# Substitutions in a minibinder against an archease domain-containing protein

The target, an archease domain-containing protein from Saccharopolyspora rectivirgula: MSEGFRLLPHTADVRFEAWGPTREACLAQAVRAFTATFAEVSGAHPDQRRSVVLDAEQDEQLLLAALDELVFLLDTEDAVPVDVSAERTDGGALLQLWTTSVRVLRSTGAAPKAVSLHGLQFSRENDEWRCSVTLDV

The starting design, a 65-residue minibinder: PQYFVEFLGFLQKLAIRFGVTEAEKARYTAEFEEEVRQDPEHPFEVRRSFLKRLNQKLKERAAAQ

Backbone model:
């Protein structure tokens, strides 16, 4: 009774990697991966298209800005991307997001609460763009 | 804490979209902090619920103008 322990709650993490032949292709794959960590996207029907201007001075900041926008859409609208395109701009990138309600998708995992800064990477390696992302769920 | 930093950034996104004043942002922040105090074990869920309600309120306000 004078000794003991207690297990504390902890945040679960989900990780993904994405790649592509261009920065924008890799960024688009990261957006696709985001929804895929917690919902079935195959066959999903979008109900809205929206444009997101991303401004960032560095590639990792650009990736973070994109993924933070996705968490913001979950928070404010229960909306998730089921299709995406990305193009380079002078300030960073422009995303087109085709979204649907997360409530109409089959759940396959816990929805993300935040994007972790730990292990966030986005760079060009051997003529290929790659990113690594950890989501707090 | 991360949920609070994210709250401030997301609130700023709403402020740009809907024209929220600095005084209103301060009020919403205080309201959010109070809701977290009432459910301190689930601050991310509180953030999500709060911002969803706020987004709907601001959309309705904008449509009424």
């Amino acid at each position: 009774m004078s000794e003991g322990f207690r297990l504390l709650p902890h945040t679960a993490d989900v990780r993904f990697e994405a790649w592509g032949p261009t920065r924008e292709a890799c960024l688009a794959q990261a957006v696709r991966a985001f929804t895929a960590t917690f919902a079935e996207v195959s066959g999903a029907h979008p109900d809205q298209r929206r444009s997101v201007v991303l401004d960032a001075e560095q590639d990792e900041q650009l990736l973070l800005a994109a993924l933070d926008e996705l968490v913001f859409l979950l928070d404010t609208e229960d909306a998730v991307p089921v299709d995406v395109s990305a193009e380079r701009t002078d300030g960073g990138a422009l995303l087109q997001l085709w979204t649907t309600s997360v409530r109409v998708l089959r759940s396959t995992g816990a929805a993300p609460k935040a994007v972790s800064l730990h292990g966030l990477q986005f760079s060009r390696e051997n003529d290929e763009w790659r990113c690594s992302v950890t989501l707090d769920v | 804490p991360q949920y609070f930093v994210e709250f401030l950034g997301f609130l700023q996104k709403l402020a740009i979209r809907f024209g929220v004043t600095e005084a209103e942002k301060a009020r919403y922040t205080a309201e959010f902090e109070e809701e977290v105090r009432q459910d301190p074990e689930h601050p991310f869920e509180v953030r999500r619920s709060f911002l969803k309600r706020l987004n709907q309120k601001l959309k309705e306000r904008a449509a009424a103008q």

The target's site combined an acidic helical stretch (D68, E69, D75, E77) with hydrophobic V71 and F72, flanked by loop residue D78 and strand residues K113 and A114. From the binder's first helix, F10 and L14 rested on F72, while K13 and R17 paired with E69 and E77. From its third helix, R47 and R48 paired with D75, K52 paired with D78, and F44 lay against K113 and A114.

All structures and binding outcomes here were computed, and none was measured. Each mutant was built on the current lead and compared with it.

## E6Q

E6Q was predicted to strengthen binding. The binder's E6, in the first helix, had put a negative charge close to the target's D68. Glutamine, similar in size but neutral, packed against the target's A114 and probably relieved that repulsion. This mutant became the current lead.

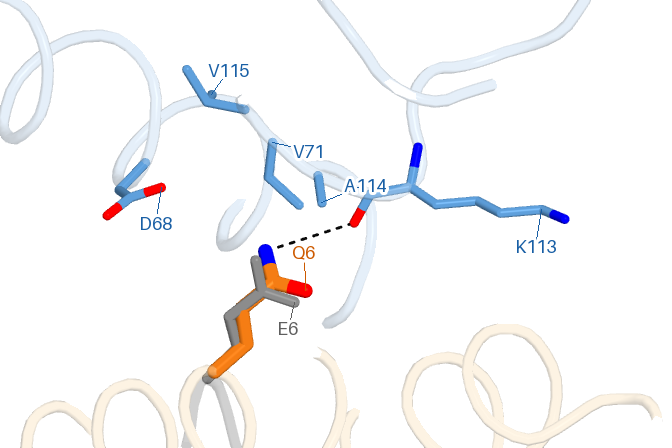
E6Q near target D68, K113 and A114, with the old side chain in gray, the new one in orange and target residues in blue. Throughout, dashed lines are the polar contacts of just the one model drawn; the text counts only contacts that most of the models share.

## F10H

With F10H, predicted affinity decreased sharply. The binder's F10 had packed against target D68, V71, F72 and D75. Histidine added a hydrogen bond to D68 but lost touch with D75. The smaller, more polar ring was probably a poor cover for hydrophobic V71 and F72, so F10 stayed.

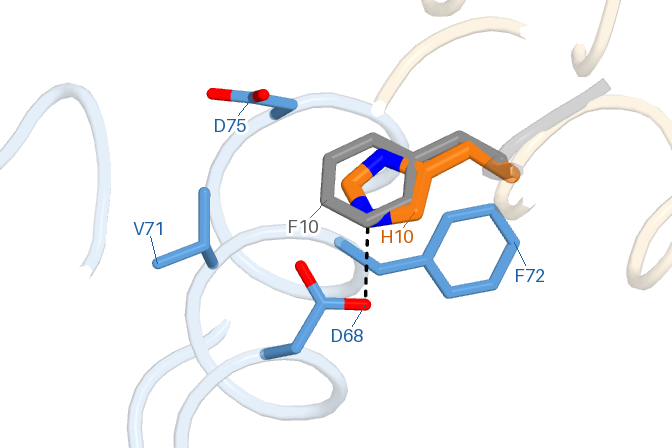
F10H beside target D68, V71, F72 and D75.

## K13E+R47A

K13E+R47A was far less likely to bind, by the model, which could not place it reliably on the target. In the lead, binder K13 had paired with target E69 and leaned on F72, while binder R47 had paired with D75 and hydrogen-bonded to the K113 backbone. Reversing one positive charge and removing another plausibly clashed with such an acidic site, though their separate effects are unknown.

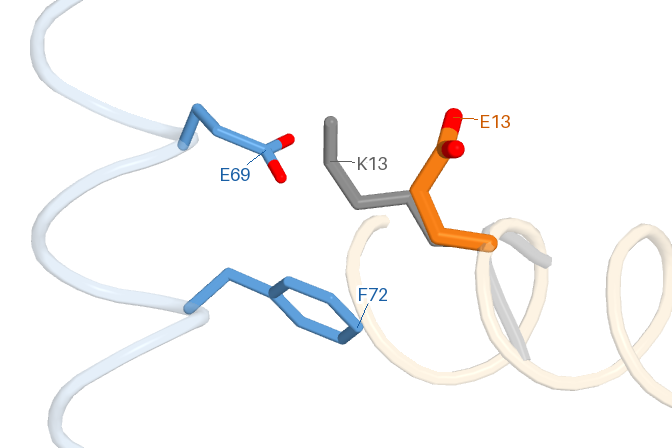
K13E near target E69 and F72, with the mutant laid onto the earlier design's pose.

## E41Q

E41Q left predicted affinity essentially unchanged. The binder's E41, in a loop, had touched the target's P9, whereas glutamine made no lasting contact. That peripheral touch apparently mattered little, and the lead kept E41.

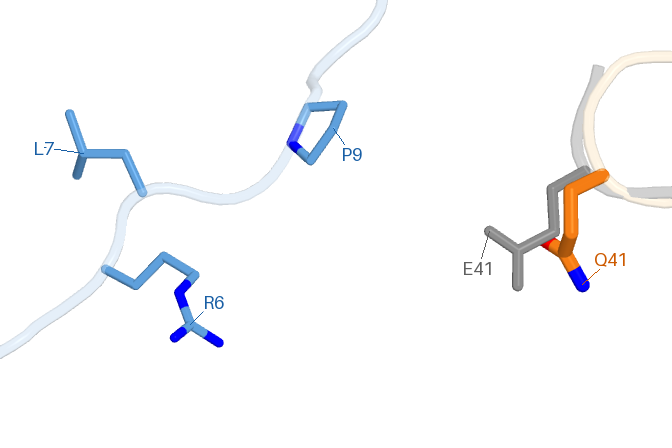
E41Q near target R6, L7 and P9.

## Q6W+E41R

Q6W+E41R was a poorer predicted binder. Tryptophan spread beyond the target's A114 to D68, V71 and V115, and R41 lost the contact with P9. Elsewhere, binder Q2 lost its hydrogen bond to the target's V115 backbone, and binder F10 and L51 came away from D68 and D75. The bulky ring may have displaced its neighbors, but it was never tested alone.

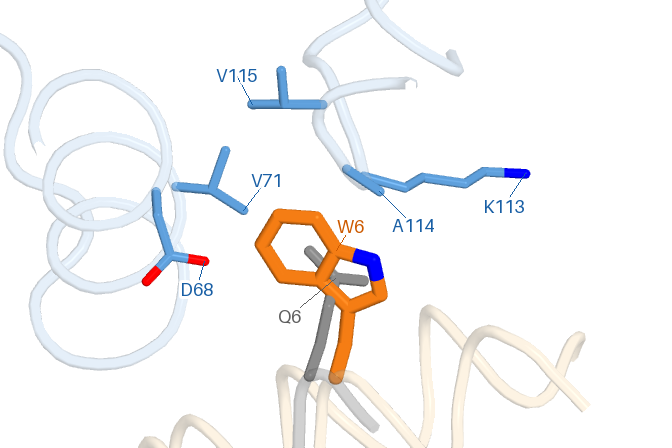
Q6W among target D68, V71, K113, A114 and V115.

## R47K

Predicted affinity increased with R47K. In the binder's third helix, lysine kept the salt bridge to target D75 but gave up arginine's hydrogen bond to the K113 backbone. Binder R48 gained packing against target L74, while binder Q2, E41 and L51 lost their contacts. These changes do not readily explain the gain. The current lead now carried E6Q+R47K.

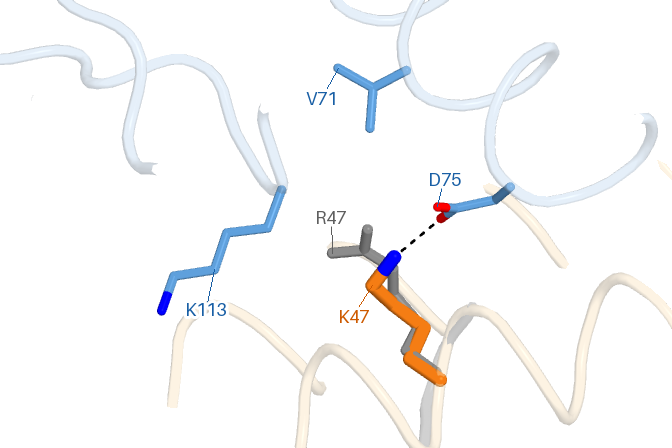
R47K beside target V71, D75 and K113.

## F44Y

F44Y scored level with the current lead. Tyrosine, in the binder's third helix, packed against the target's K113 just as phenylalanine had. The added hydroxyl seemed to make little difference, and F44 was retained.

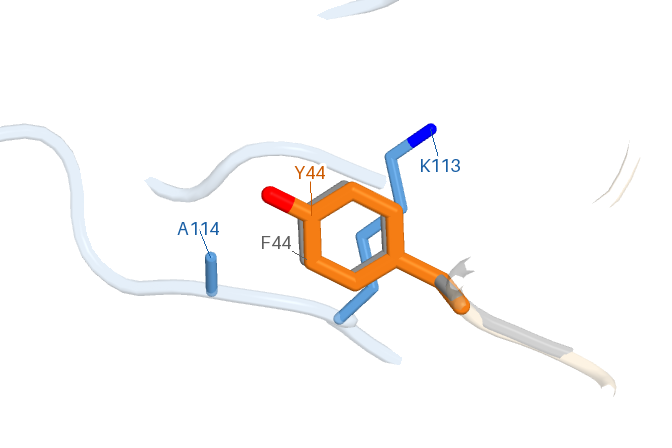
F44Y next to target K113 and A114.

## R17P+K47R

R17P+K47R was predicted to weaken binding greatly. Proline removed the salt bridge from binder R17 to target E77, while the restored R47 regained its hydrogen bond to the K113 backbone. Proline lacks a backbone NH and may also have distorted the first helix. Since K47R undid an earlier gain, the loss cannot be assigned to proline alone.

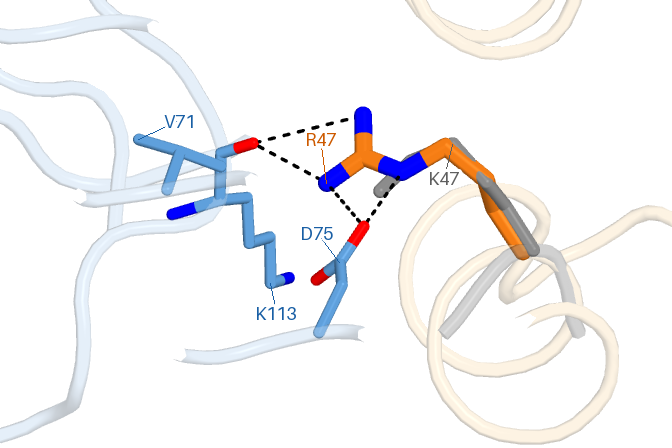
K47R beside target V71, D75 and K113.

## F44Q

F44Q scored far below the current lead. Glutamine still touched the target's K113, though binder R48 lost its packing against L74. A flexible, polar side chain probably could not replace the broad face that an aromatic ring offers to lysine's hydrocarbon stem.

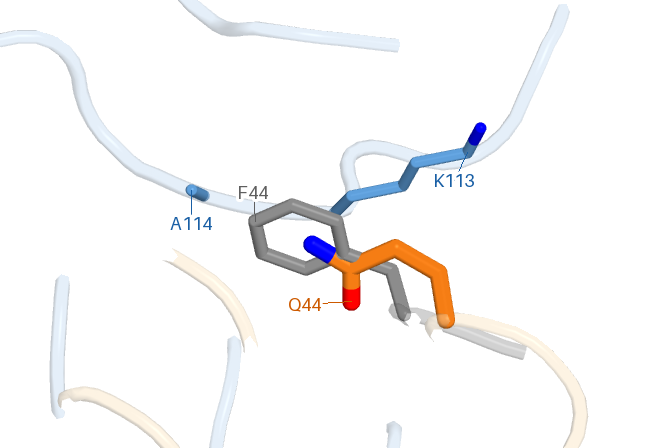
F44Q next to target K113 and A114.

## F44E

F44E was a much poorer predicted binder. Glutamate might look like a natural partner for the target's K113, but it only packed there and formed no salt bridge. As with glutamine, losing the ring was the likely cost.

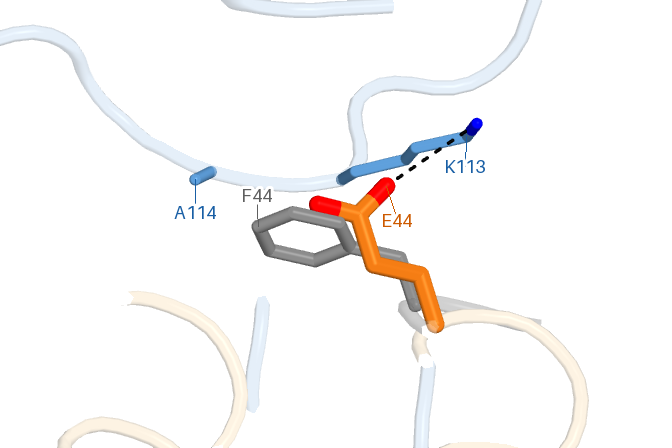
F44E next to target K113 and A114.

## V5E

V5E made no appreciable difference to predicted binding. Neither valine nor glutamate at this position in the binder's first helix held a contact with the target, which may explain why the extra charge was tolerated. It was not carried forward.

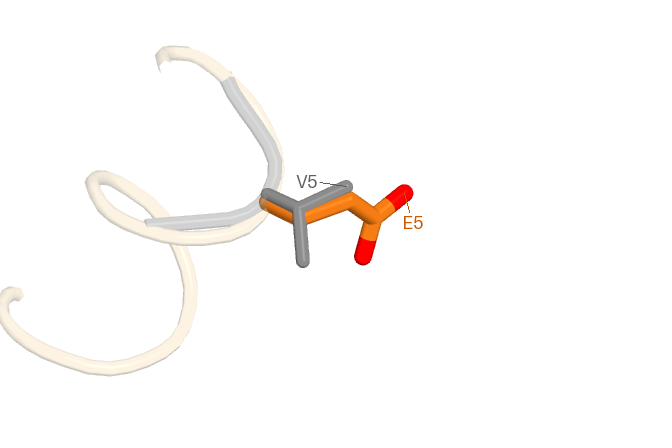
V5E, with no target residue close enough to be drawn.

## A26E+K47R

A26E+K47R was less likely to bind, by the model. Position 26, in the binder's second helix, stayed clear of the target either way. R47 again reached the target's K113 backbone, and binder Q2, Q6 and L51 regained contacts, yet the lead remained ahead. This fits the earlier preference for lysine at 47, although A26E may have contributed.

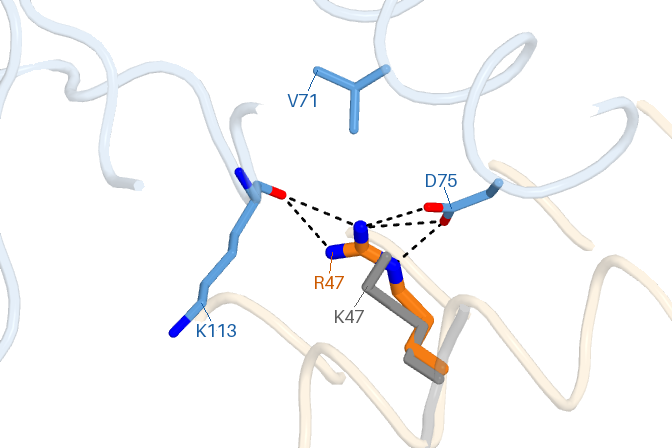
K47R with target V71, D75 and K113.

## F44P

Predicted affinity decreased with F44P, though less than with glutamine or glutamate. Proline still packed against the target's K113, and the neighboring binder residue E45 gained a salt bridge to it. That pairing, or proline's nonpolar ring, may have partly offset the missing aromatic surface.

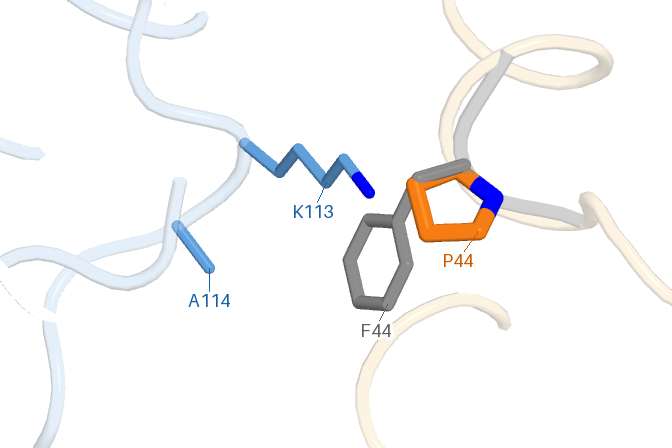
F44P next to target K113 and A114.

## R17F

R17F scored below the current lead. The binder's R17 had paired with target E77, and phenylalanine found no lasting contact in exchange, even with the target's F72 nearby. Together with the proline mutant, this suggests that the position benefits from a long, positive side chain.

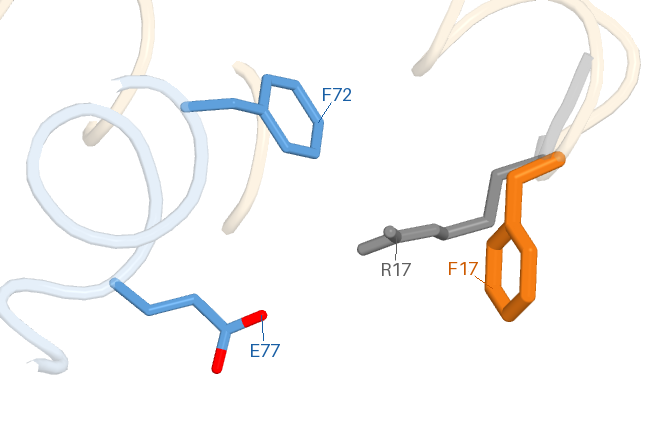
R17F near target F72 and E77.

## R48K

By the model, R48K was about as likely to bind as the current lead. In the binder's third helix, lysine kept arginine's packing against target D75 but lost the contact with L74. Keeping a positive charge beside D75 may have been enough. The lead retained R48.

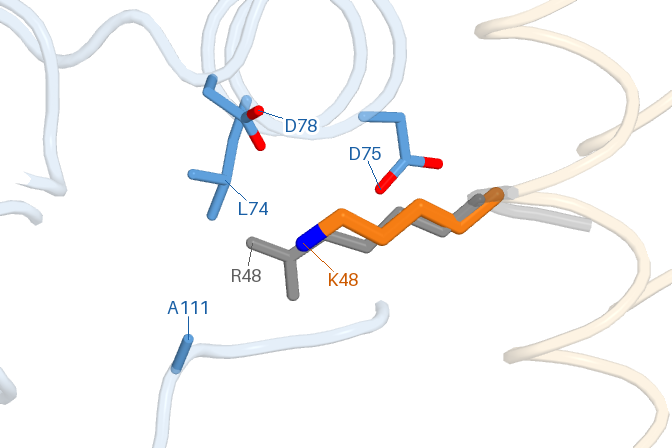
R48K among target L74, D75, D78 and A111.

## G9R+N55H

G9R+N55H was a better predicted binder. In the binder's first helix, G9 had made no contact, whereas arginine packed against target D68 and formed a salt bridge with it. In the third helix, H55 kept asparagine's packing and backbone hydrogen bond with target T76 and extended to E77. Binder K13 also gained a salt bridge to D68, and R17 switched from E77 to E69. Better pairing with the acidic surface is a plausible cause, but neither substitution was tested alone. Both were carried forward.

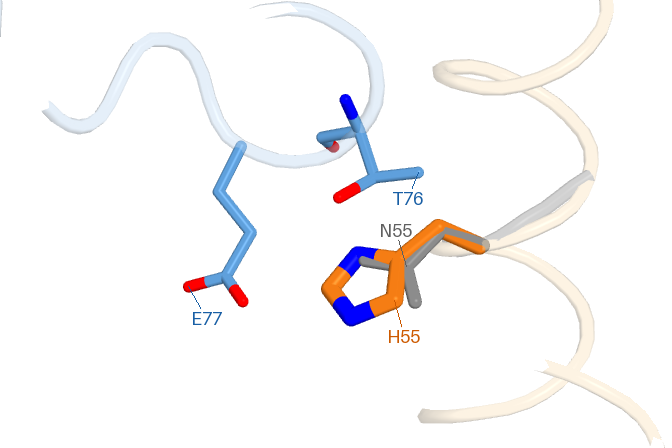
N55H beside target T76 and E77.

## The final design

The best design overall carried E6Q+G9R+R47K+N55H. It was a far better predicted binder than the starting design, with a confidently modelled interface in which Q6 hydrogen-bonded to the target's K113 backbone.

Its sequence: PQYFVQFLRFLQKLAIRFGVTEAEKARYTAEFEEEVRQDPEHPFEVKRSFLKRLHQKLKERAAAQ

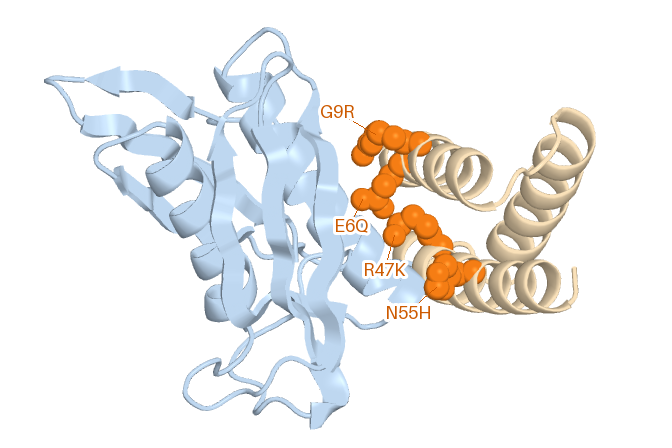
The final complex, with the target in pale blue, the binder in pale orange and side chains that differ from the start as orange spheres.

## What this target wants from a binder

The predictions favor a hydrophobic center bordered by positive charges. Binder F10 and L14 covered the target's F72, with F10 also reaching V71. Around them, binder R9, K13 and R17 met target D68 and E69, K47 and R48 met D75, and K52 met D78. Lysine was preferred to arginine at 47, while either served at 48.

The predictions also favor an aromatic ring, phenylalanine or tyrosine, at binder position 44 against target K113, and neutral glutamine over glutamate at 6. Histidine at 55 fitted against T76 and E77, although its own contribution is unknown.

They argue against polar replacements for the rings at 10 and 44, acidic side chains facing the target's acidic stretch, loss of the positive charge at 17, and proline in the contacting helices. Extra contacts alone were a poor guide, since several mutants gained some and still lost predicted affinity.